The binder covered a mostly helical surface of its target, together with neighboring strand and loop residues, where small and nonpolar side chains lay among polar and charged ones. The target was a cyanobacterial sequence, possibly a single domain, classed among polyketide synthase modules and related proteins. All structures and binding effects described here were computed, and none was measured.

Target sequence: MNASEQAKGLEITSKIASIVNLFKQYFPDGKADLKPWHNDPDTINLVDPDSIDIAFHFPGWSRKIQSRSILLQIRFHQDLVDNKQRLIGIETAGFNHTGEVWRLSTVDNWQLEGRCLPTEEITNKLKEFCRDIFQLF

Starting sequence of the 72-residue minibinder: SESTEELIKKLRNIRTVFVDLAEDDGDDDDDIVEALEAIMEMFENVAKETNDAAIIKAAQEMIDFLRKLLRR

Co-folded model of the target and the binder:
Amino acid sequence: MNASEQAKGLEITSKIASIVNLFKQYFPDGKADLKPWHNDPDTINLVDPDSIDIAFHFPGWSRKIQSRSILLQIRFHQDLVDNKQRLIGIETAGFNHTGEVWRLSTVDNWQLEGRCLPTEEITNKLKEFCRDIFQLF
Amino acid sequence: SESTEELIKKLRNIRTVFVDLAEDDGDDDDDIVEALEAIMEMFENVAKETNDAAIIKAAQEMIDFLRKLLRR
């Protein structure tokens, strides 16, 4: 679900703000978009209600990153007993005009898969970014 | 328990990030207004839920800033 729609309280909104700042520390040219989904009637049922979704848009296509945009998806489970969020996993996906070109999944043994992969330097930054996010939850 | 400084940093960080995002979303003034009003309401609630004068002052200053931004 769009991060803008998940930002309903101080704690989750503060975490979203921290995630945006963390991404900018690793990728200063990335601009956050808290509403990556349009929520059209045809696609709304495909949106995960138990995730925080943030896109990051670069000013141009990057050979090192192999994308113009990165979609971050943080899947969580909200415990109804203590009302705390439990982080299940993190995915980052690179997009260009043809769609998704690569994906890094923390729940799939930190595998980076795709047609055109980021450089090793960028992959390491993405992994460190994901590790830093786990420390927020 | 969270310190006064830690909470004020959270409020400041939220304001900074959401103001920056509102500036980048230049094609839809309604989305900007909605986002900033939601943040102002959140800061008002923080100020109401504490007796800490430093937190109340910081929250009120941030609310006043956002109100001026919304009035242009």
């Amino acid at each position: 679900m769009n991060a803008s729609e998940q930002a309903k309280g101080l704690e989750i909104t503060s975490k979203i703000a921290s995630i945006v700042n963390l991404f900018k520390q690793y990728f200063p040219d990335g601009k956050a978009d808290l509403k990556p989904w349009h929520n059209d009637p045809d696609t709304i049922n495909l949106v995960d209600p138990d995730s925080i979704d943030i896109a990051f848009h670069f000013p141009g296509w990057s050979r090192k990153i192999q994308s113009r945009s990165i979609l971050l998806q943080i899947r969580f489970h909200q415990d109804l007993v203590d009302n705390k969020q439990r982080l299940i996993g993190i995915e980052t996906a690179g997009f260009n005009h043809t769609g998704e070109v690569w994906r890094l999944s923390t729940v799939d043994n930190w595998q980076l898969e795709g047609r055109c992969l980021p450089t090793e330097e960028i992959t390491n930054k993405l992994k460190e970014f994901c590790r830093d996010i786990f420390q927020l939850f | 328990s969270e310190s006064t400084e830690e909470l004020i940093k959270k409020l400041r960080n939220i304001r900074t990030v959401f103001v920056d995002l509102a500036e980048d979303d230049g094609d839809d003034d309604d989305d900007i207004v909605e986002a900033l009003e939601a943040i102002m309401e959140m800061f008002e609630n923080v100020a109401k839920e504490t007796n800490d004068a430093a937190i109340i002052k910081a929250a009120q200053e941030m609310i006043d800033f956002l109100r001026k931004l919304l009035r242009r």

Initially, the binder's first helix laid I14, V17, F18 and L21 across target T13, S14, A17, V20, A32 and L34, while M42 of its second helix met target G9, L10 and T13. Binder K10 and D31 formed salt bridges with target E11 and K35, respectively. Each variant was made from, and compared with, the best design so far, termed the reference. All substitutions were in the binder.

Benchmarked against the starting design, the L11R variant ranked far lower for predicted binding. L11, in the first helix, had only grazed target L10, and with arginine the binder could not be placed reliably. So slight a contact hardly explained the loss, although a charge here may have disturbed nonpolar packing within the binder. The substitution was discarded.

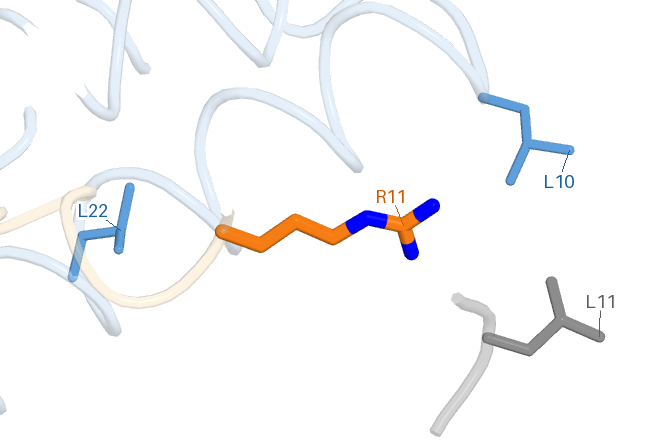
L11R laid onto the earlier design's pose near target L10 and L22, with the old side chain gray, the new one orange and target residues blue. Here and below, any dashes link polar atoms that lie close in one sampled model; some don't hold up in repeat predictions, and the text doesn't count them.

For M42L, in the second helix, the prediction was enhanced binding. Leucine rested against target G9, L10 and T13, as methionine had, and binder L7 gained contact with target L10. A less flexible nonpolar side chain may have suited the shallow surface beside the target glycine. This variant became the reference.

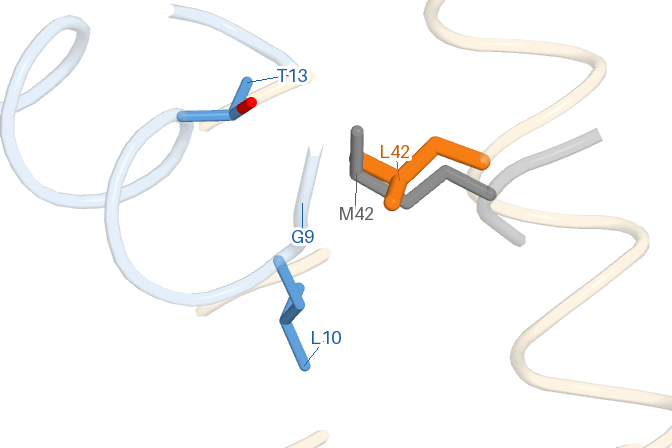
M42L with target G9, L10 and T13.

The binder bearing N13L and A35E was expected to adhere better than the reference. In the first helix, N13 gave up a hydrogen bond to target N21, and leucine lay against target A17 and S18, plausibly covering these small residues more fully. In the second helix, E35 reached target S4, where alanine had made no lasting contact. Their contributions could not be separated, and both were carried forward.

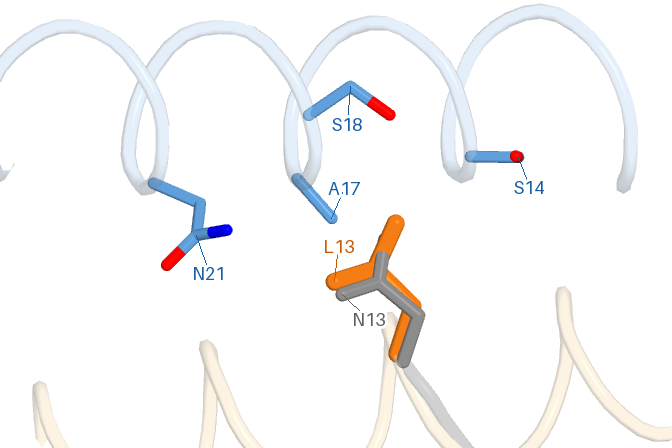
N13L with target S14, A17, S18 and N21.

Computationally, the binder carrying L7I and D20Q, both in the first helix, compared favorably with the reference. Isoleucine only skimmed target L10, against which leucine had nestled, and glutamine brushed target K24, where aspartate had lacked a steady partner. These marginal contacts did not explain the gain. The pair entered the reference.

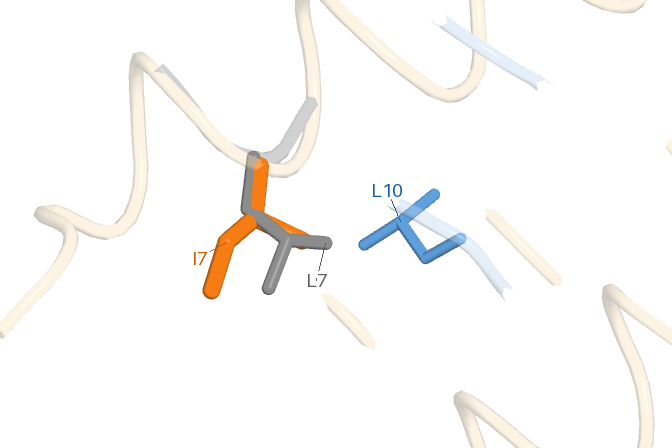
L7I with target L10.

According to the model, I39E probably lowered affinity by a wide margin. Both side chains at this second-helix position made only glancing contact with target T13, but the variant lost the salt bridge from binder D31 to target K35. A carboxylate may have been costly in a sheltered position, unsettling the helix that carried D31. The reference was retained.

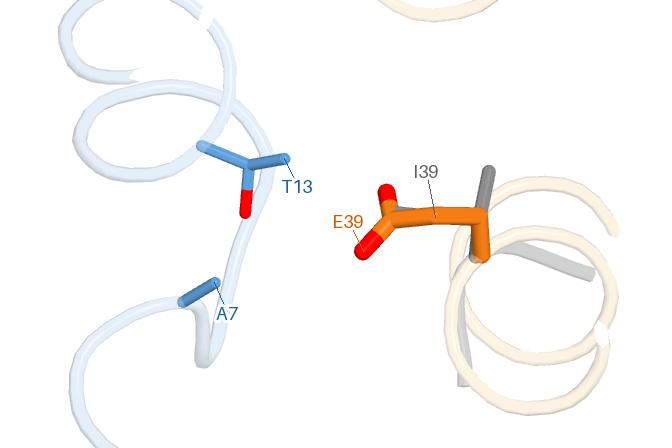
I39E with target A7 and T13.

Grafting V17T and E34K onto the reference left its predicted grip about the same. Threonine, similar in shape to valine, preserved the contacts with target A17 and V20 and added a hydrogen bond to target N21. In the second helix, K34 lost the faint contact that glutamate had made with target K35, and binder L42 and V46 both slipped off target L10. Gains and losses may have canceled, and neither substitution was kept.

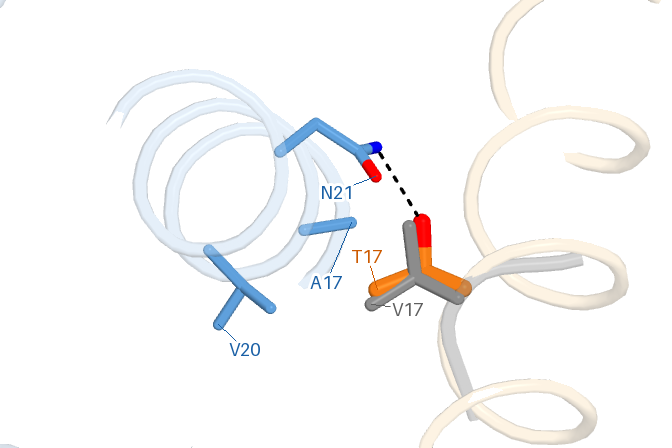
V17T with target A17, V20 and N21.

Set against the reference, the variant with V17K and V46L ranked far lower for computed binding and adopted a different pose. Lysine left target A17 and V20 and merely brushed target N21 and Q25, while L46, in the second helix, added target G9 to the existing contact with L10. A long, charged side chain probably fitted poorly where valine and threonine had sat, although V46L may have contributed. Both were dropped.

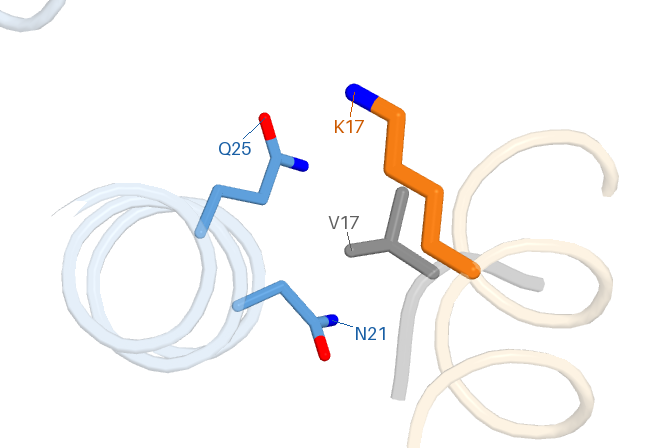
V17K with target N21 and Q25, the old binder laid onto the new pose.

For I14V, the prediction was essentially unchanged binding. Valine lay against target T13 and S14 just as isoleucine had, and binder L11 settled onto target L10. The extra carbon of isoleucine therefore appeared dispensable at this first-helix position. The reference kept I14.

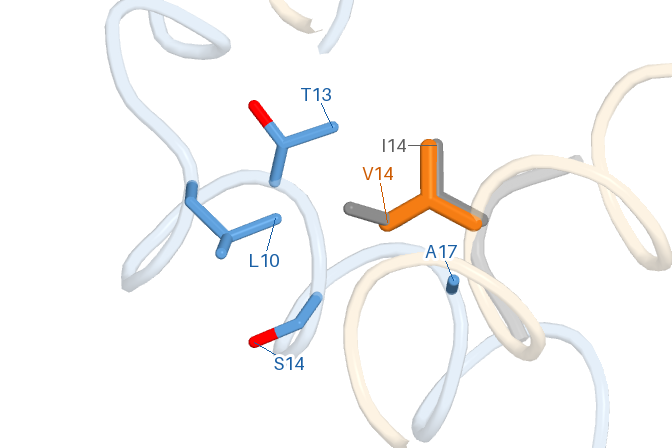
I14V with target L10, T13, S14 and A17.

The binder bearing I14N and D31T was expected to hold the target far less well than the reference. Its pose changed, with asparagine leaving target T13 and S14 to contact and hydrogen-bond with target S18. T31 rested on target K31 in place of the salt bridge that aspartate had made with target K35. Losing either the branched nonpolar side chain or the charge pair could have displaced the binder. Neither substitution was adopted.

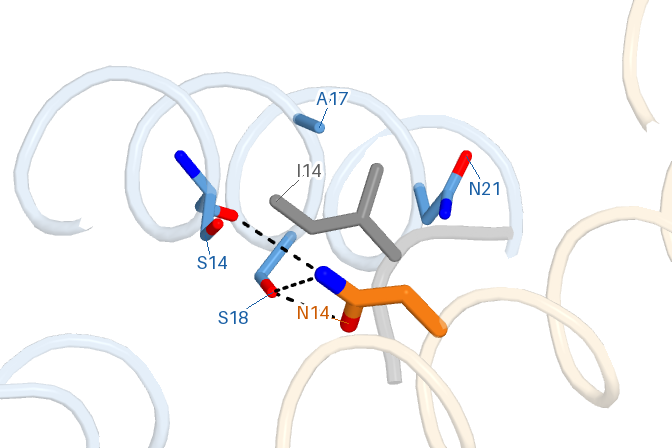
I14N with target S14, A17, S18 and N21, the old binder laid onto the new pose.

In the calculations, the binder carrying E2K and Q20Y bound less favorably than the reference. K2, in the N-terminal loop, removed a like-charge approach to target E11 but found no stable partner. Tyrosine leaned on target K24 and hydrogen-bonded to it, where glutamine had scarcely reached. Binder D24 and D25 gained contacts with target K31, as did I7 with target L10, but D24 lost its salt bridge to target K24 and V46 left target L10. Tyrosine may have displaced a more useful partner from the lysine. The pair was set aside.

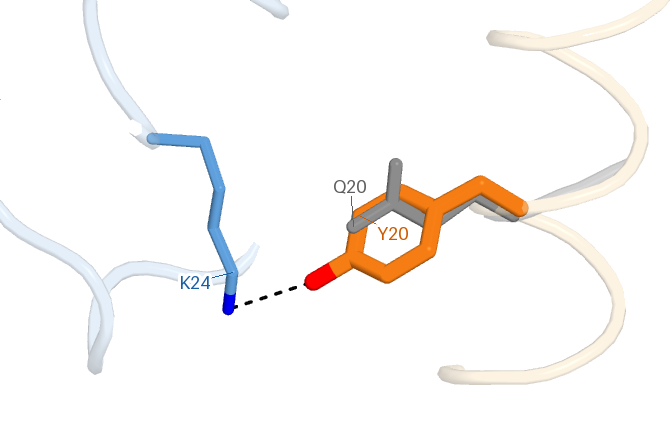
Q20Y with target K24.

By the model's estimate, I14T with L42I probably had little effect on affinity. Threonine made only light contacts with target L10, T13, S14 and A17, replacing the closer fit of isoleucine on T13 and S14. I42 retained target G9, L10 and T13 and added K8, while binder L11 gained contact with target L10. Branched side chains of similar size seemed tolerable at both sites, though opposing effects could have been hidden. The reference stood.

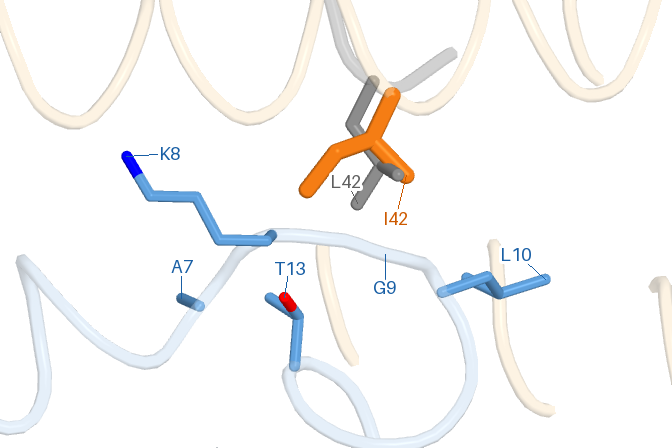
L42I with target A7, K8, G9, L10 and T13.

Introducing K10I, E35M and L42V loosened the reference's predicted grip. I10 still met target L10, but lost the lysine's contact with target S14 and its salt bridge to target E11. M35 only grazed target L34, whereas glutamate had lain against both S4 and L34, and the shorter V42 no longer reached target T13. The salt bridge from binder D24 to target K24 also disappeared, as did the like-charge approach of binder E2 to target E11. Any of the lost favorable contacts could have mattered, and all three substitutions were rejected.

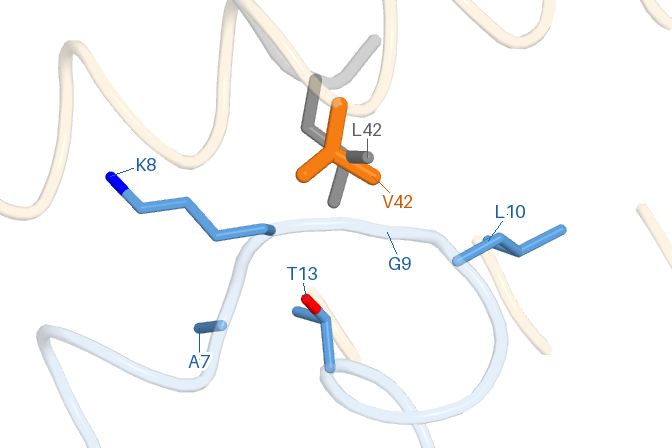
L42V with target A7, K8, G9, L10 and T13.

Compared with the reference, the variant combining L11M, D25N and D27L ranked higher for predicted binding. Methionine, like leucine, just skimmed target L10, and loop position 27 had no persistent target contact before or after. N25, late in the first helix, formed a hydrogen bond to the backbone of target A32 that aspartate had not made. Binder D24 gained a backbone hydrogen bond with target K31, and I7 settled against target L10. An amide can donate hydrogen bonds where a carboxylate cannot, which offered a plausible explanation, but D25N was not tested alone. All three passed into the reference.

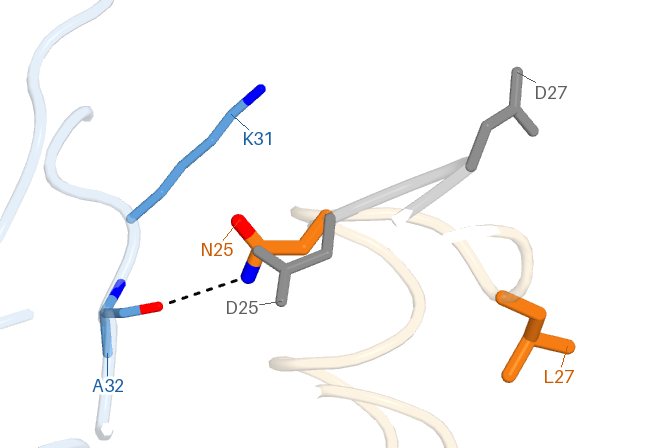
D25N and D27L with target K31 and A32.

For L13I, D24G and D31E together, the prediction was greatly reduced binding. I13 kept target A17 but exchanged S18 for N21. Glycine lost all that D24 had supplied, namely the salt bridge to target K24 and the backbone hydrogen bond and packing with target K31. E31, despite keeping its charge, failed to pair with target K35. Binder I7, N25 and E35 also lost their contacts with target L10, A32 and L34, respectively. The loss of both lysine pairings was a likely cause, though no single substitution could be blamed. None was retained.

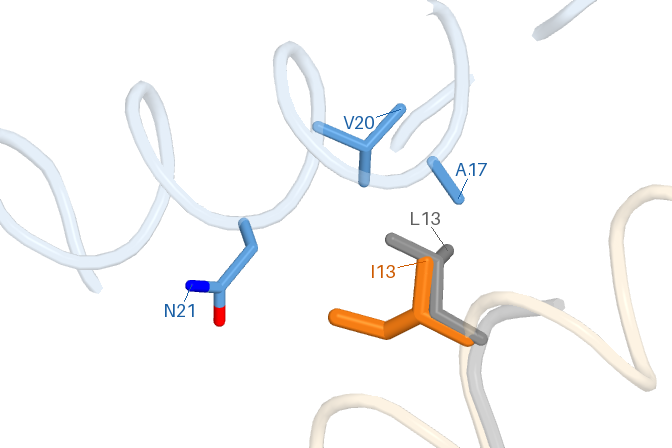
L13I with target A17, V20 and N21, the old binder laid onto the new pose.

The binder bearing E2D and L21I was expected to adhere about as well as the reference. Aspartate remained near the like charge of target E11, and isoleucine kept the leucine's contacts with target A32 and L34 while adding V20. Both substitutions conserved the local chemistry, which probably explained the similar result. The reference was unchanged.

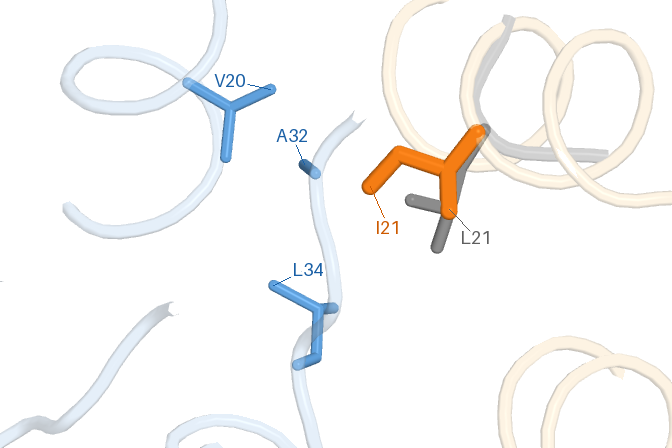
L21I with target V20, A32 and L34.

As modeled, the binder carrying V17I, L21F and E35H compared unfavorably with the reference. I17 added target N21 to its contacts with A17 and V20, and F21 still lay on target A32 and L34. Histidine only brushed target S4, L34 and K35, in place of the firmer contacts of glutamate with S4 and L34, and binder N25 lost its hydrogen bond to target A32. Added bulk may have held the first helix away from the target, or the loss of glutamate may have been responsible. These substitutions were not kept.

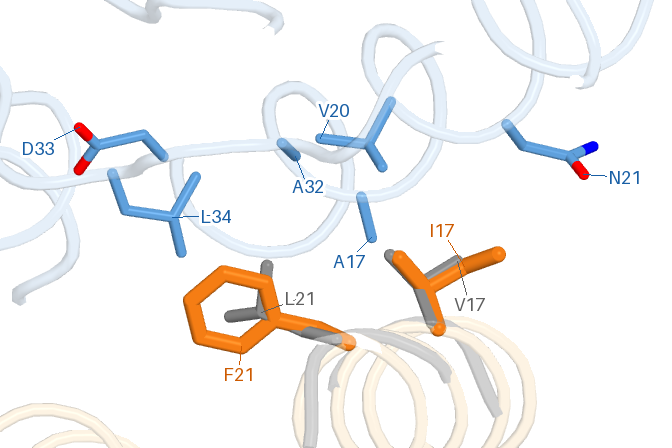
V17I and L21F with target A17, V20, N21, A32, D33 and L34.

The best design overall therefore carried L7I, L11M, N13L, D20Q, D25N, D27L, A35E and M42L. It ranked far above the start for predicted binding, and its interface was modeled with confidence.

Final sequence: SESTEEIIKKMRLIRTVFVQLAEDNGLDDDDIVEELEAIMELFENVAKETNDAAIIKAAQEMIDFLRKLLRR

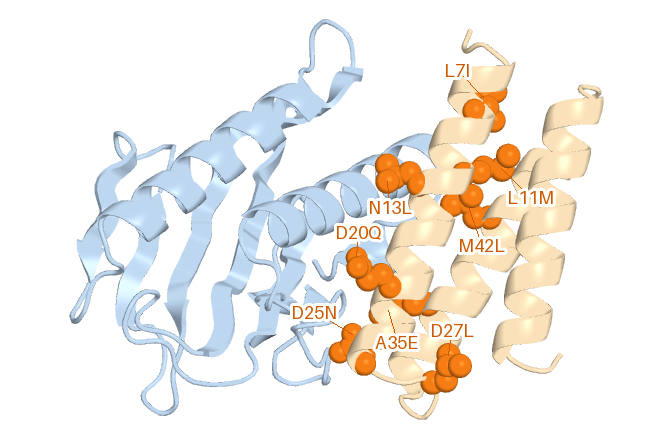
The final complex, with the target pale blue, the binder pale orange and side chains differing from the start as orange spheres.

Overall, the predictions favored a central band of mostly medium-sized nonpolar side chains. Binder L42 covered target G9, L10 and T13, and was the only improvement isolated by a single substitution. Binder L13 covered target A17 and S18, and F18, which was never varied, met target T13 and L34. Compact, branched residues suited binder position 14 (isoleucine, valine or threonine, over target T13 and S14) and position 17 (valine or threonine, over target A17 and V20). Leucine or isoleucine suited position 21, against target A32 and L34.

Around this band, the favored designs paired binder K10 with target E11, binder D24 with target K24 and binder D31 with target K35. They also placed binder N25 at the backbone of target A32 and binder E35 against target S4 and L34, although none of these polar positions was tested alone. The clearest things to avoid were arginine at binder position 11 and glutamate at 39, even though both sites lay at the margin of target contact. With less certainty, the predictions also disfavored lysine at 17, asparagine at 14, added bulk at 17 and 21 together, and any change that broke the salt bridges.